# Reshaping a nanobody against NIF3 1

The target is the bacterial protein NIF3 1: MYKLNFFVPLEDKESVKEALFSIGVGRYEKYESCSFETLGAGQFKPIKDANPYIGKVNKLEKVQEYKVEMICSDELIKEAIKVLKESHPYEEVAYEVFKMEEF

The starting nanobody is: QVQLQESGGGLVQAGGSLRLSCAASGSTSGIKFWGWYRQAPGKQRELVAVIIKDLIFYADSVKGRFTISRDNAKNTVYLQMDSLRPEDTAVYYCNAIEKGVPPLRYWGQGTQVTVSS

Folding the sequences together gives this model.
């Protein structure tokens, strides 16, 4: 079992969540469409040789975004990452994957 | 630069149908995401339907009643709305996105849909 976390703009949160739910991410026991989300402030500063349609070099960017957290089965995690990247409006997606221990 | 123009809104009785159109003009080759959102008075804008590549998604509140489609030859996105309910009353916005960091987002002016009981 994996924990998948990703960061997504407010406007795109629901479409990215739906894309992941549609392939079975966020299913546990008798529940589906399981997620947790936290509204926060993301920031980044592009440095040297950034893609020309990505922000301006050396300008700090600040955005409102959600951190979305989902559980994902071992069988789905590779497809989940692919679906996340395809459905996400950013060309480079911020995400994390953690292996969950069972006790 | 992309411009979006919605049409097809109006007043309709509950149980009726409307078809919204969104005509896109300008440099549309980079658009990967097409969608419809709606905003009722005093509420936040909410997702209705979206096309992402080969994937189509609907909000639960409209699933089975609304159908999103696209005509690539006409650069037009449609929302077929059937079995309309008073709670579907809202301004409907067409949305298009070019991927990026940050993405480039385009919105239409909106078209009013009013469903009377």

Nothing here is measured in a lab: all structures and effects on binding are computed. Residues are numbered sequentially along each chain, without an antibody numbering scheme.

The binder's CDR3 loop lies across target loops around I54 and P89 and reaches the acidic pair E11 and D12. CDR1 meets the target at S87 to P89, while CDR2 rests on its helical residues E18, A19 and S87. Framework residue L47 touches the target's S15.

Each mutant is built from the best design so far, the incumbent, and replaces it only by outranking it.

## 1. G to I at position 100

Problem: The binder's G100 forms backbone hydrogen bonds with the target's P89 and E91. Is an isoleucine mutant at least as good?

Solution: No, it is predicted to fall short, and its placement is uncertain. The loop may need a backbone shape that glycine adopts most easily.

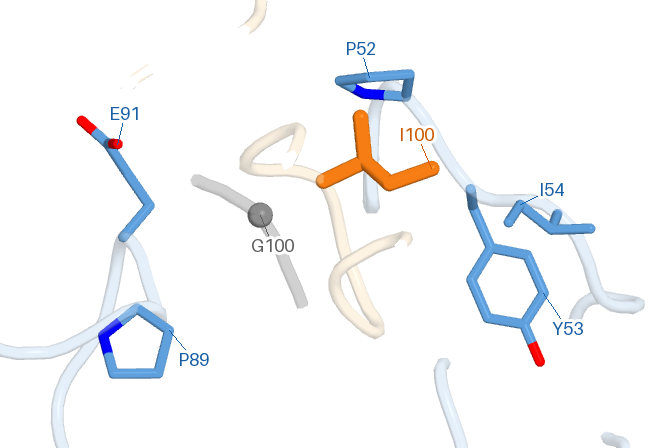
G to I at position 100, with the old residue gray, the new orange, and target residues P52, Y53, I54, P89 and E91 blue. Here and below, any dashes link polar atoms that lie close in one sampled model; the text goes by what most predictions agree on, which may be fewer bonds.

## 2. P to D at position 103

Problem: The binder's P103 rests against the target's P89 and Y90. Does aspartate raise binding?

Solution: It lowers predicted binding, and no reliable pose emerges. A charged group probably replaces proline's ring poorly against these rings.

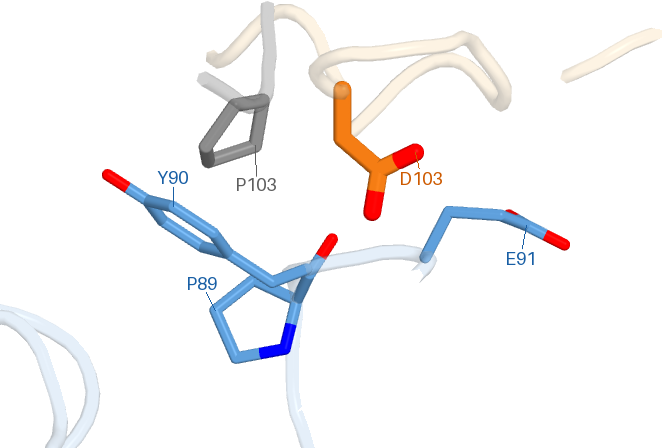
P to D at position 103, overlaid on the earlier pose beside target P89, Y90 and E91.

## 3. P to S at position 103

Problem: Would a small, neutral serine in place of that same proline make the binder better?

Solution: Probably not; it looks worse and cannot be placed reliably. Both substitutes lose, suggesting that proline's shape or stiffness matters beyond charge.

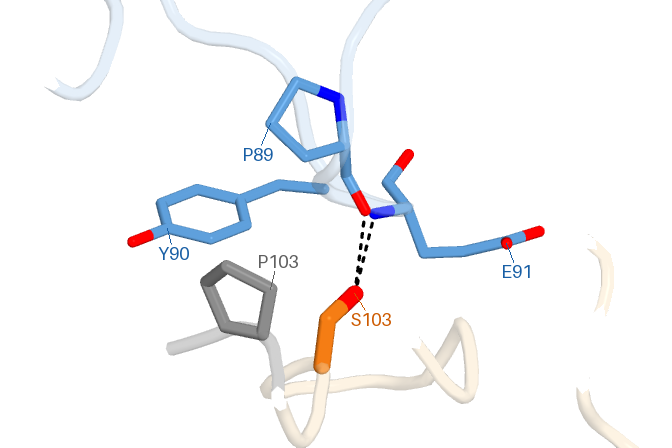
P to S at position 103, near target P89, Y90 and E91.

## 4. K to G at position 99

Problem: The binder's K99 hydrogen-bonds to the target's K85 backbone and touches P89. Does binding survive glycine intact?

Solution: No, it is predicted to weaken, with the pose unresolved. Removing lysine's side chain plausibly costs an anchor and loosens the loop.

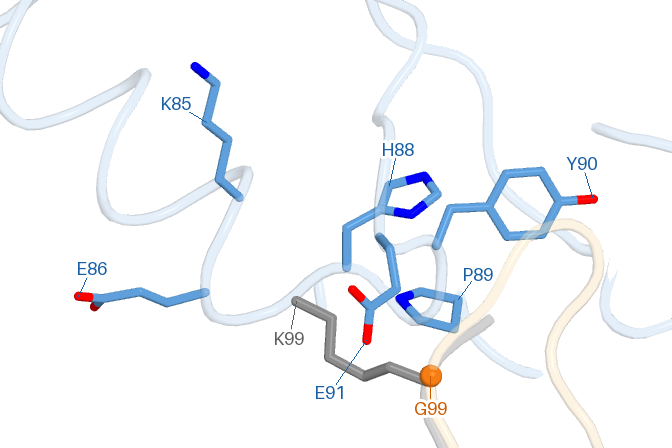
K to G at position 99, near target K85, E86 and P89.

## 5. V to F at position 101

Problem: The binder's V101 touches the target's F44, I54 and Y90, with a backbone hydrogen bond to G55. Can phenylalanine match it?

Solution: Yes, the prediction surpasses the incumbent, and this mutant takes over. F101 keeps those packing partners, adds target Y53, and shifts its backbone bonding to Y53 and I54. The larger ring probably fills this hydrophobic patch better.

Elsewhere, binder F33 leaves target S87, H88 and P89 for S15, binder L55 reaches target A19, and binder K99 gains a hydrogen bond to the target's E86 backbone.

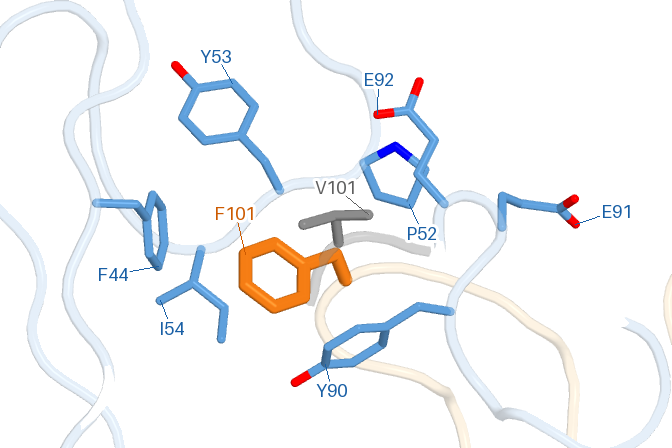
V to F at position 101, among target F44, Y53, I54 and Y90.

## 6. P to L at position 102

Problem: The binder's P102 leans on the target's I54. Does leucine strengthen binding?

Solution: No, modelled binding drops, although leucine also reaches target F44 and G55. Binder F33 returns to its earlier partners and K99 loses its bond to target E86, so proline may help hold the favored arrangement.

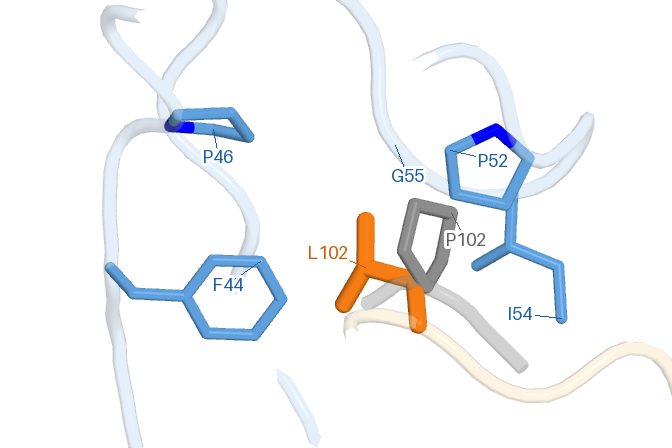
P to L at position 102, with the old binder overlaid on the new pose near target F44, I54 and G55.

## 7. K to Q at position 99

Problem: The binder's K99 now hydrogen-bonds to the target backbone at K85, E86 and H88, and touches P89 and E91. Would glutamine be an improvement?

Solution: Probably not; it looks far worse, with no dependable pose. Glutamine can donate hydrogen bonds too, so lysine's charge and reach are the likely missing ingredients.

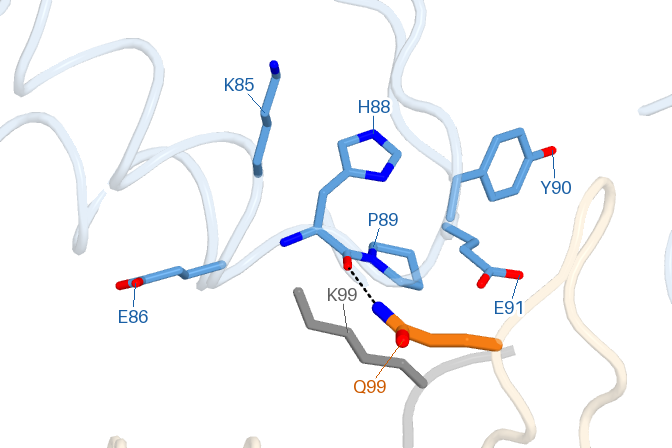
K to Q at position 99, near target K85, E86 and H88.

## 8. R to S at position 105

Problem: The binder's R105 forms salt bridges with the target's E11 and D12. Does binding hold up with serine?

Solution: No, it is predicted to weaken sharply, and the pose is uncertain. Short, uncharged serine presumably leaves the acidic pair without a partner.

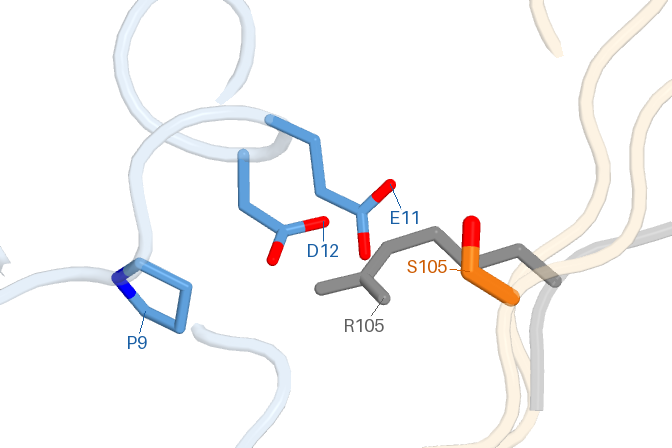
R to S at position 105, near target P9, E11 and D12.

## 9. Positions 57, 101 and 105

Problem: This mutant combines F to M at position 57, F to N at position 101 and R to N at position 105. The old residues meet, respectively, the target's E18, A19 and S22, its hydrophobic patch, and its acidic pair. Does it equal the incumbent?

Solution: No, the prediction falls far short, without a trustworthy pose. Lost packing and charge could both contribute, but no single mutation can be blamed.

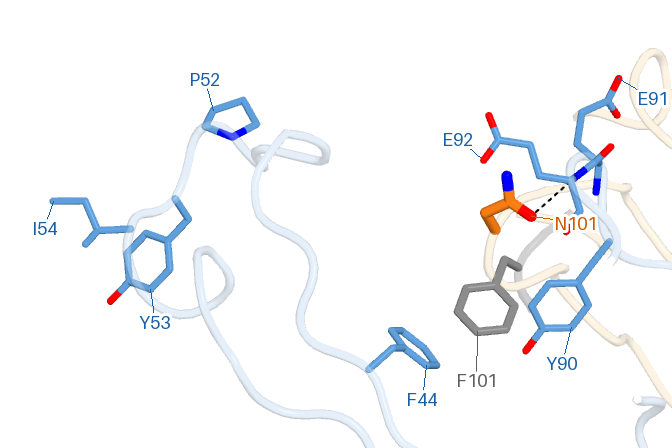
F to N at position 101, among target F44, Y53, I54 and Y90.

## 10. F to M at position 101

Problem: The binder's F101 nestles among the target's F44, Y53, I54 and Y90. Does methionine raise binding?

Solution: It lowers computed binding. M101 touches only target Y90 and E92, and the backbone bonds to Y53 and I54 disappear. Being hydrophobic seems insufficient here without the ring's broad shape.

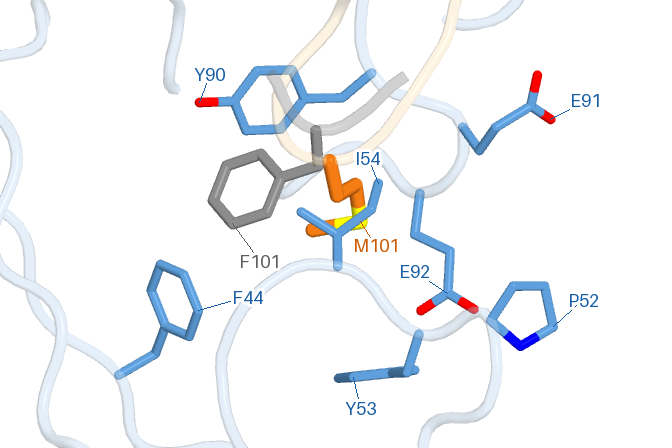
F to M at position 101, near target F44, Y53, Y90 and E92.

## 11. F to W at position 57

Problem: The binder's F57 lies along the target's E18, A19 and S22. Would tryptophan make a better binder?

Solution: Probably not; it looks worse. W57 gains a hydrogen bond to E18 but loses A19 and S22. The bigger ring may fit this helix poorly.

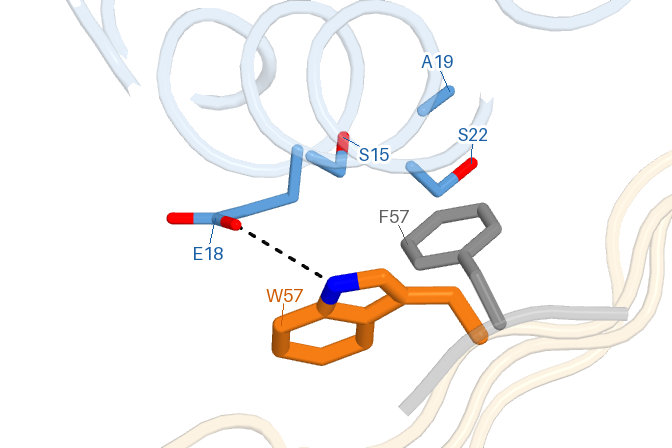
F to W at position 57, beside target E18, A19 and S22.

## 12. Positions 32, 53 and 55

Problem: The mutations are K to F at position 32, K to N at position 53 and L to M at position 55. Binder K32 has no stable partner, K53 touches target E86, and L55 touches target A19 and V83. Does binding come through intact?

Solution: Yes, it is predicted to improve, and all three mutations join the incumbent. F32 covers target S87, H88 and P89, the surface binder F33 vacated. N53 only grazes E86, and M55 keeps V83. The new aromatic packing is a plausible contributor, though this mutant cannot separate the effects.

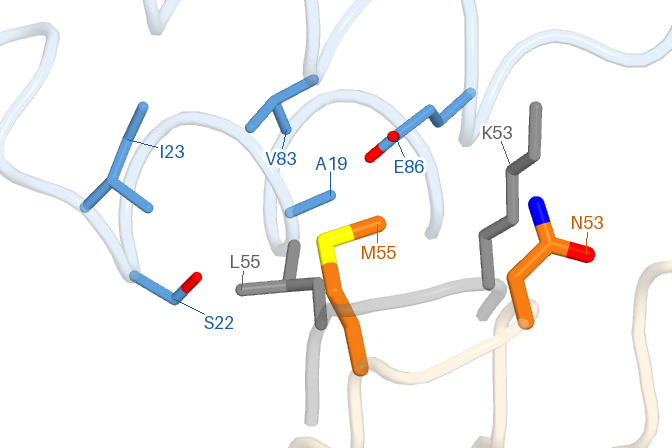
L to M at position 55 and K to N at position 53, near target A19, V83 and E86.

## 13. G to Q at position 100

Problem: The binder's G100 shares a backbone hydrogen bond with the target's P89. Does glutamine clear the incumbent's bar?

Solution: No, it is predicted to miss by a wide margin. The bond persists, so the contacts do not explain the loss. As with isoleucine, backbone strain is a possibility.

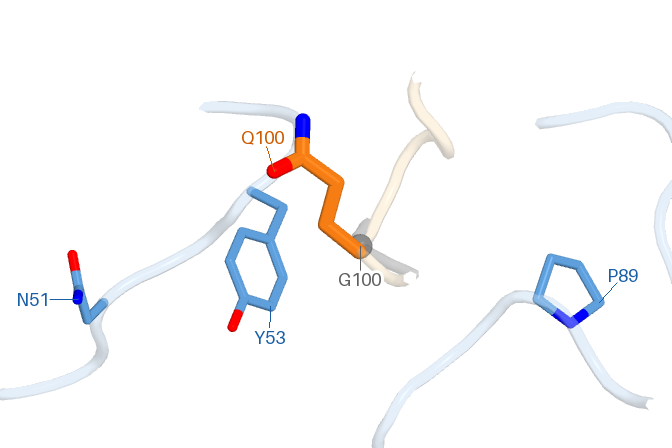
G to Q at position 100, near target N51, Y53 and P89.

## 14. F to L at position 32

Problem: The binder's F32 covers the target's S87, H88 and P89. Does leucine increase binding?

Solution: No, predicted binding declines. L32 finds no lasting contact, and binder F33 leaves target S15 to cover that surface. An aromatic residue at 32 apparently lets the binder hold both sites.

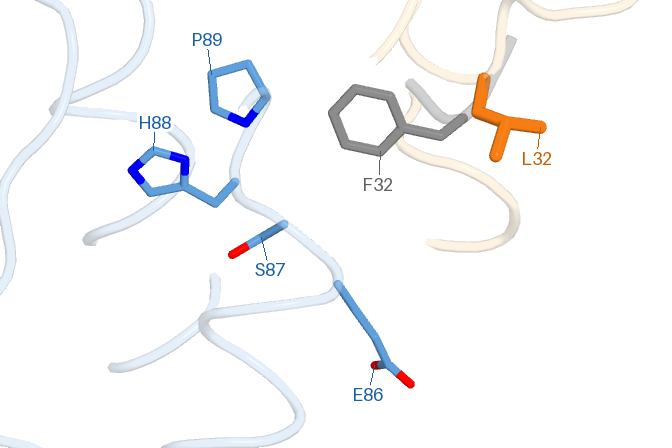
F to L at position 32, beside target S87, H88 and P89.

## 15. Positions 33, 100 and 105

Problem: Take F to N at position 33, G to L at position 100 and R to N at position 105. The old residues contact the target's S15, P89 and acidic pair, respectively. Would the combination help?

Solution: Probably not; it looks far worse and has no convincing placement. That fits the other losses at 100 and 105, but leaves position 33's share unknown.

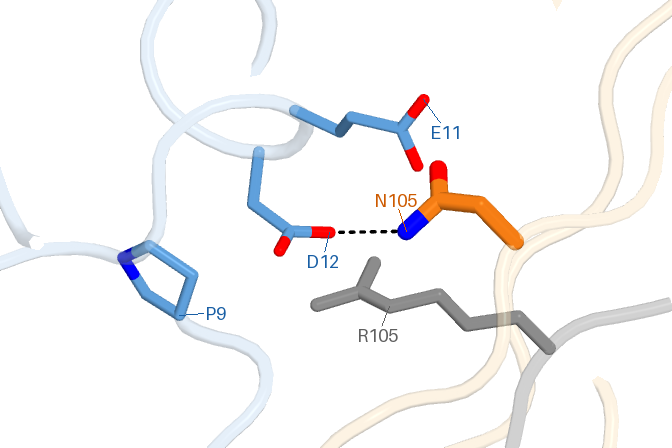
R to N at position 105, near target P9, E11 and D12.

## 16. R to S at position 105

Problem: The binder's R105 still pairs with the target's E11 and D12. Does the present incumbent tolerate serine?

Solution: No, expected binding again weakens greatly. S105 makes no consistent contact, while binder M55 loses target V83 and K99 loses its bond to target E86. Gains elsewhere seem unable to replace the salt bridges.

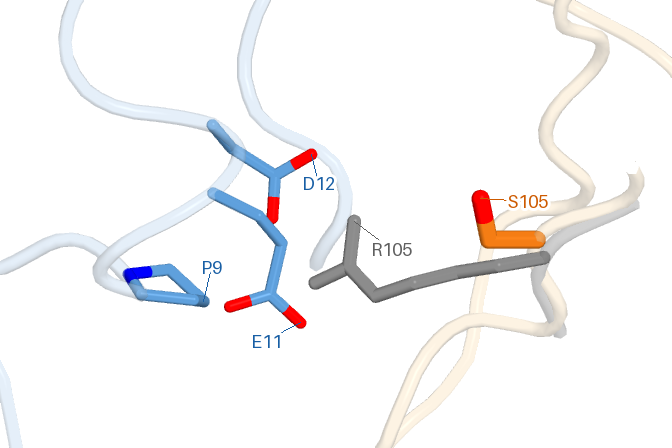
R to S at position 105, beside target P9, E11 and D12.

## 17. R to Y at position 105

Problem: Can tyrosine match the same arginine against the target's acidic pair?

Solution: No, it falls short in the prediction, though by less than serine. Y105 touches E11 and D12 and hydrogen-bonds to D12. Its reach and hydroxyl probably compensate in part for the missing charge.

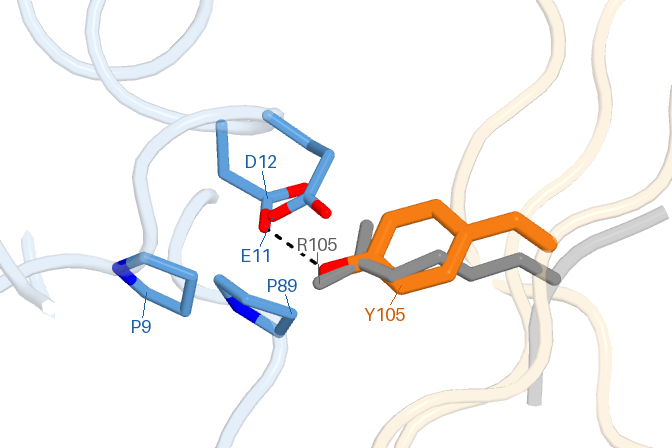
R to Y at position 105, near target E11, D12 and P89.

## 18. F to L at position 57

Problem: The binder's F57 now rests on the target's E18 and A19. Does leucine raise binding?

Solution: It does in the prediction, making this the incumbent. L57 keeps both partners, and binder M55 gains target A19. The smaller side chain may give its neighbor room to settle against the helix.

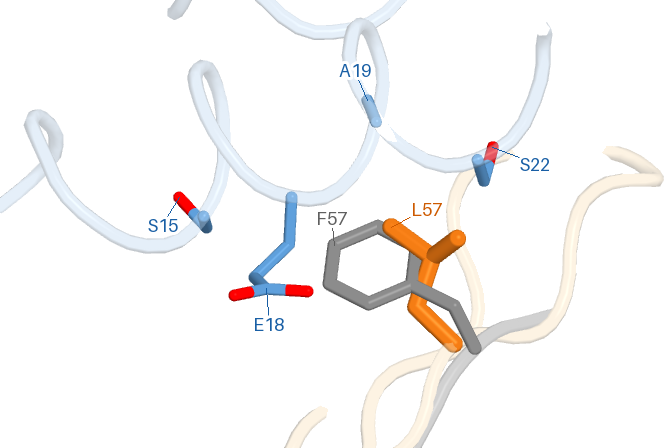
F to L at position 57, beside target S15, E18, A19 and S22.

## 19. Positions 52, 53 and 57

Problem: Consider I to F at position 52, N to R at position 53 and L to H at position 57. Binder I52 touches target S87, N53 skims target E86, and L57 meets target E18 and A19. Would these mutations improve the binder?

Solution: Probably not; it looks far worse. F52 adds A19, R53 presses against E86, and H57 hydrogen-bonds to E18 but loses A19. Crowding or added polarity may hurt, but the contacts do not settle the cause.

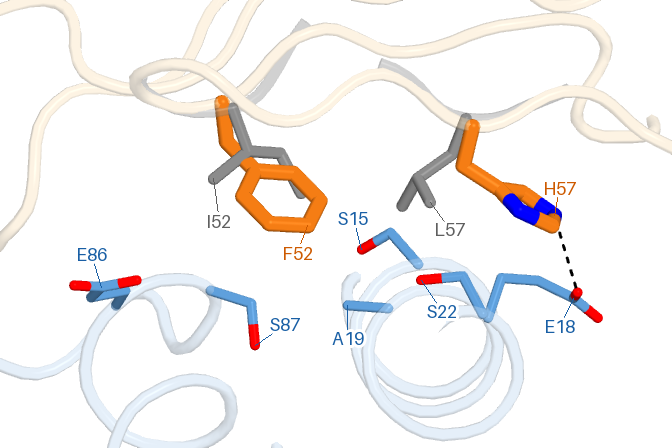
L to H at position 57 and I to F at position 52, near target E18, A19 and S87.

## What this target wants

The best design is mutant 18, predicted to bind far better than the start, with a confidently modelled interface. It carries K to F at position 32, K to N at 53, L to M at 55, F to L at 57 and V to F at 101.

Its sequence is: QVQLQESGGGLVQAGGSLRLSCAASGSTSGIFFWGWYRQAPGKQRELVAVIINDMILYADSVKGRFTISRDNAKNTVYLQMDSLRPEDTAVYYCNAIEKGFPPLRYWGQGTQVTVSS

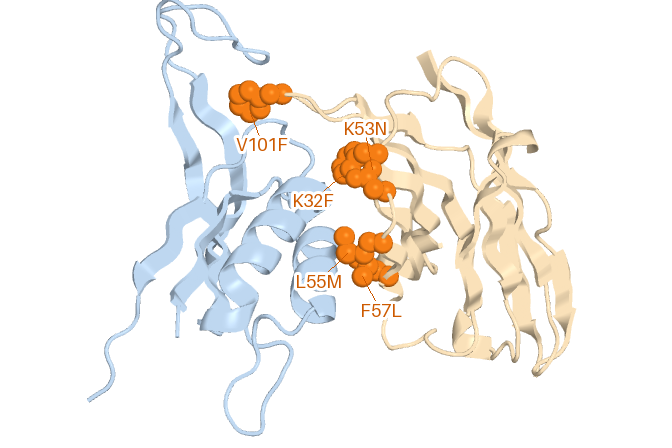
The final complex, with the target pale blue, the binder pale orange and side chains that differ from the start as orange spheres.

In the binder's CDR3, the predictions favor an aromatic ring between two positive charges. F101 sits among the target's F44, Y53, I54 and Y90, K99 bonds to the target backbone at K85, E86 and H88, and R105 pairs with its E11 and D12. They also favor keeping binder G100, P102 and P103, probably to preserve the loop's shape.

Elsewhere, they favor well-sized hydrophobic side chains: phenylalanine at 32 against target S87 to P89, and leucine at 57 against target E18 and A19. Binder F33, L47, I52 and M55 complete the packing, though none is tested alone.

They argue against neutralizing 99 or 105, adding a side chain at 100, replacing either proline, giving up the rings at 32 and 101, or enlarging 57. An extra contact or hydrogen bond is not enough: several mutants gain one and still lose predicted binding.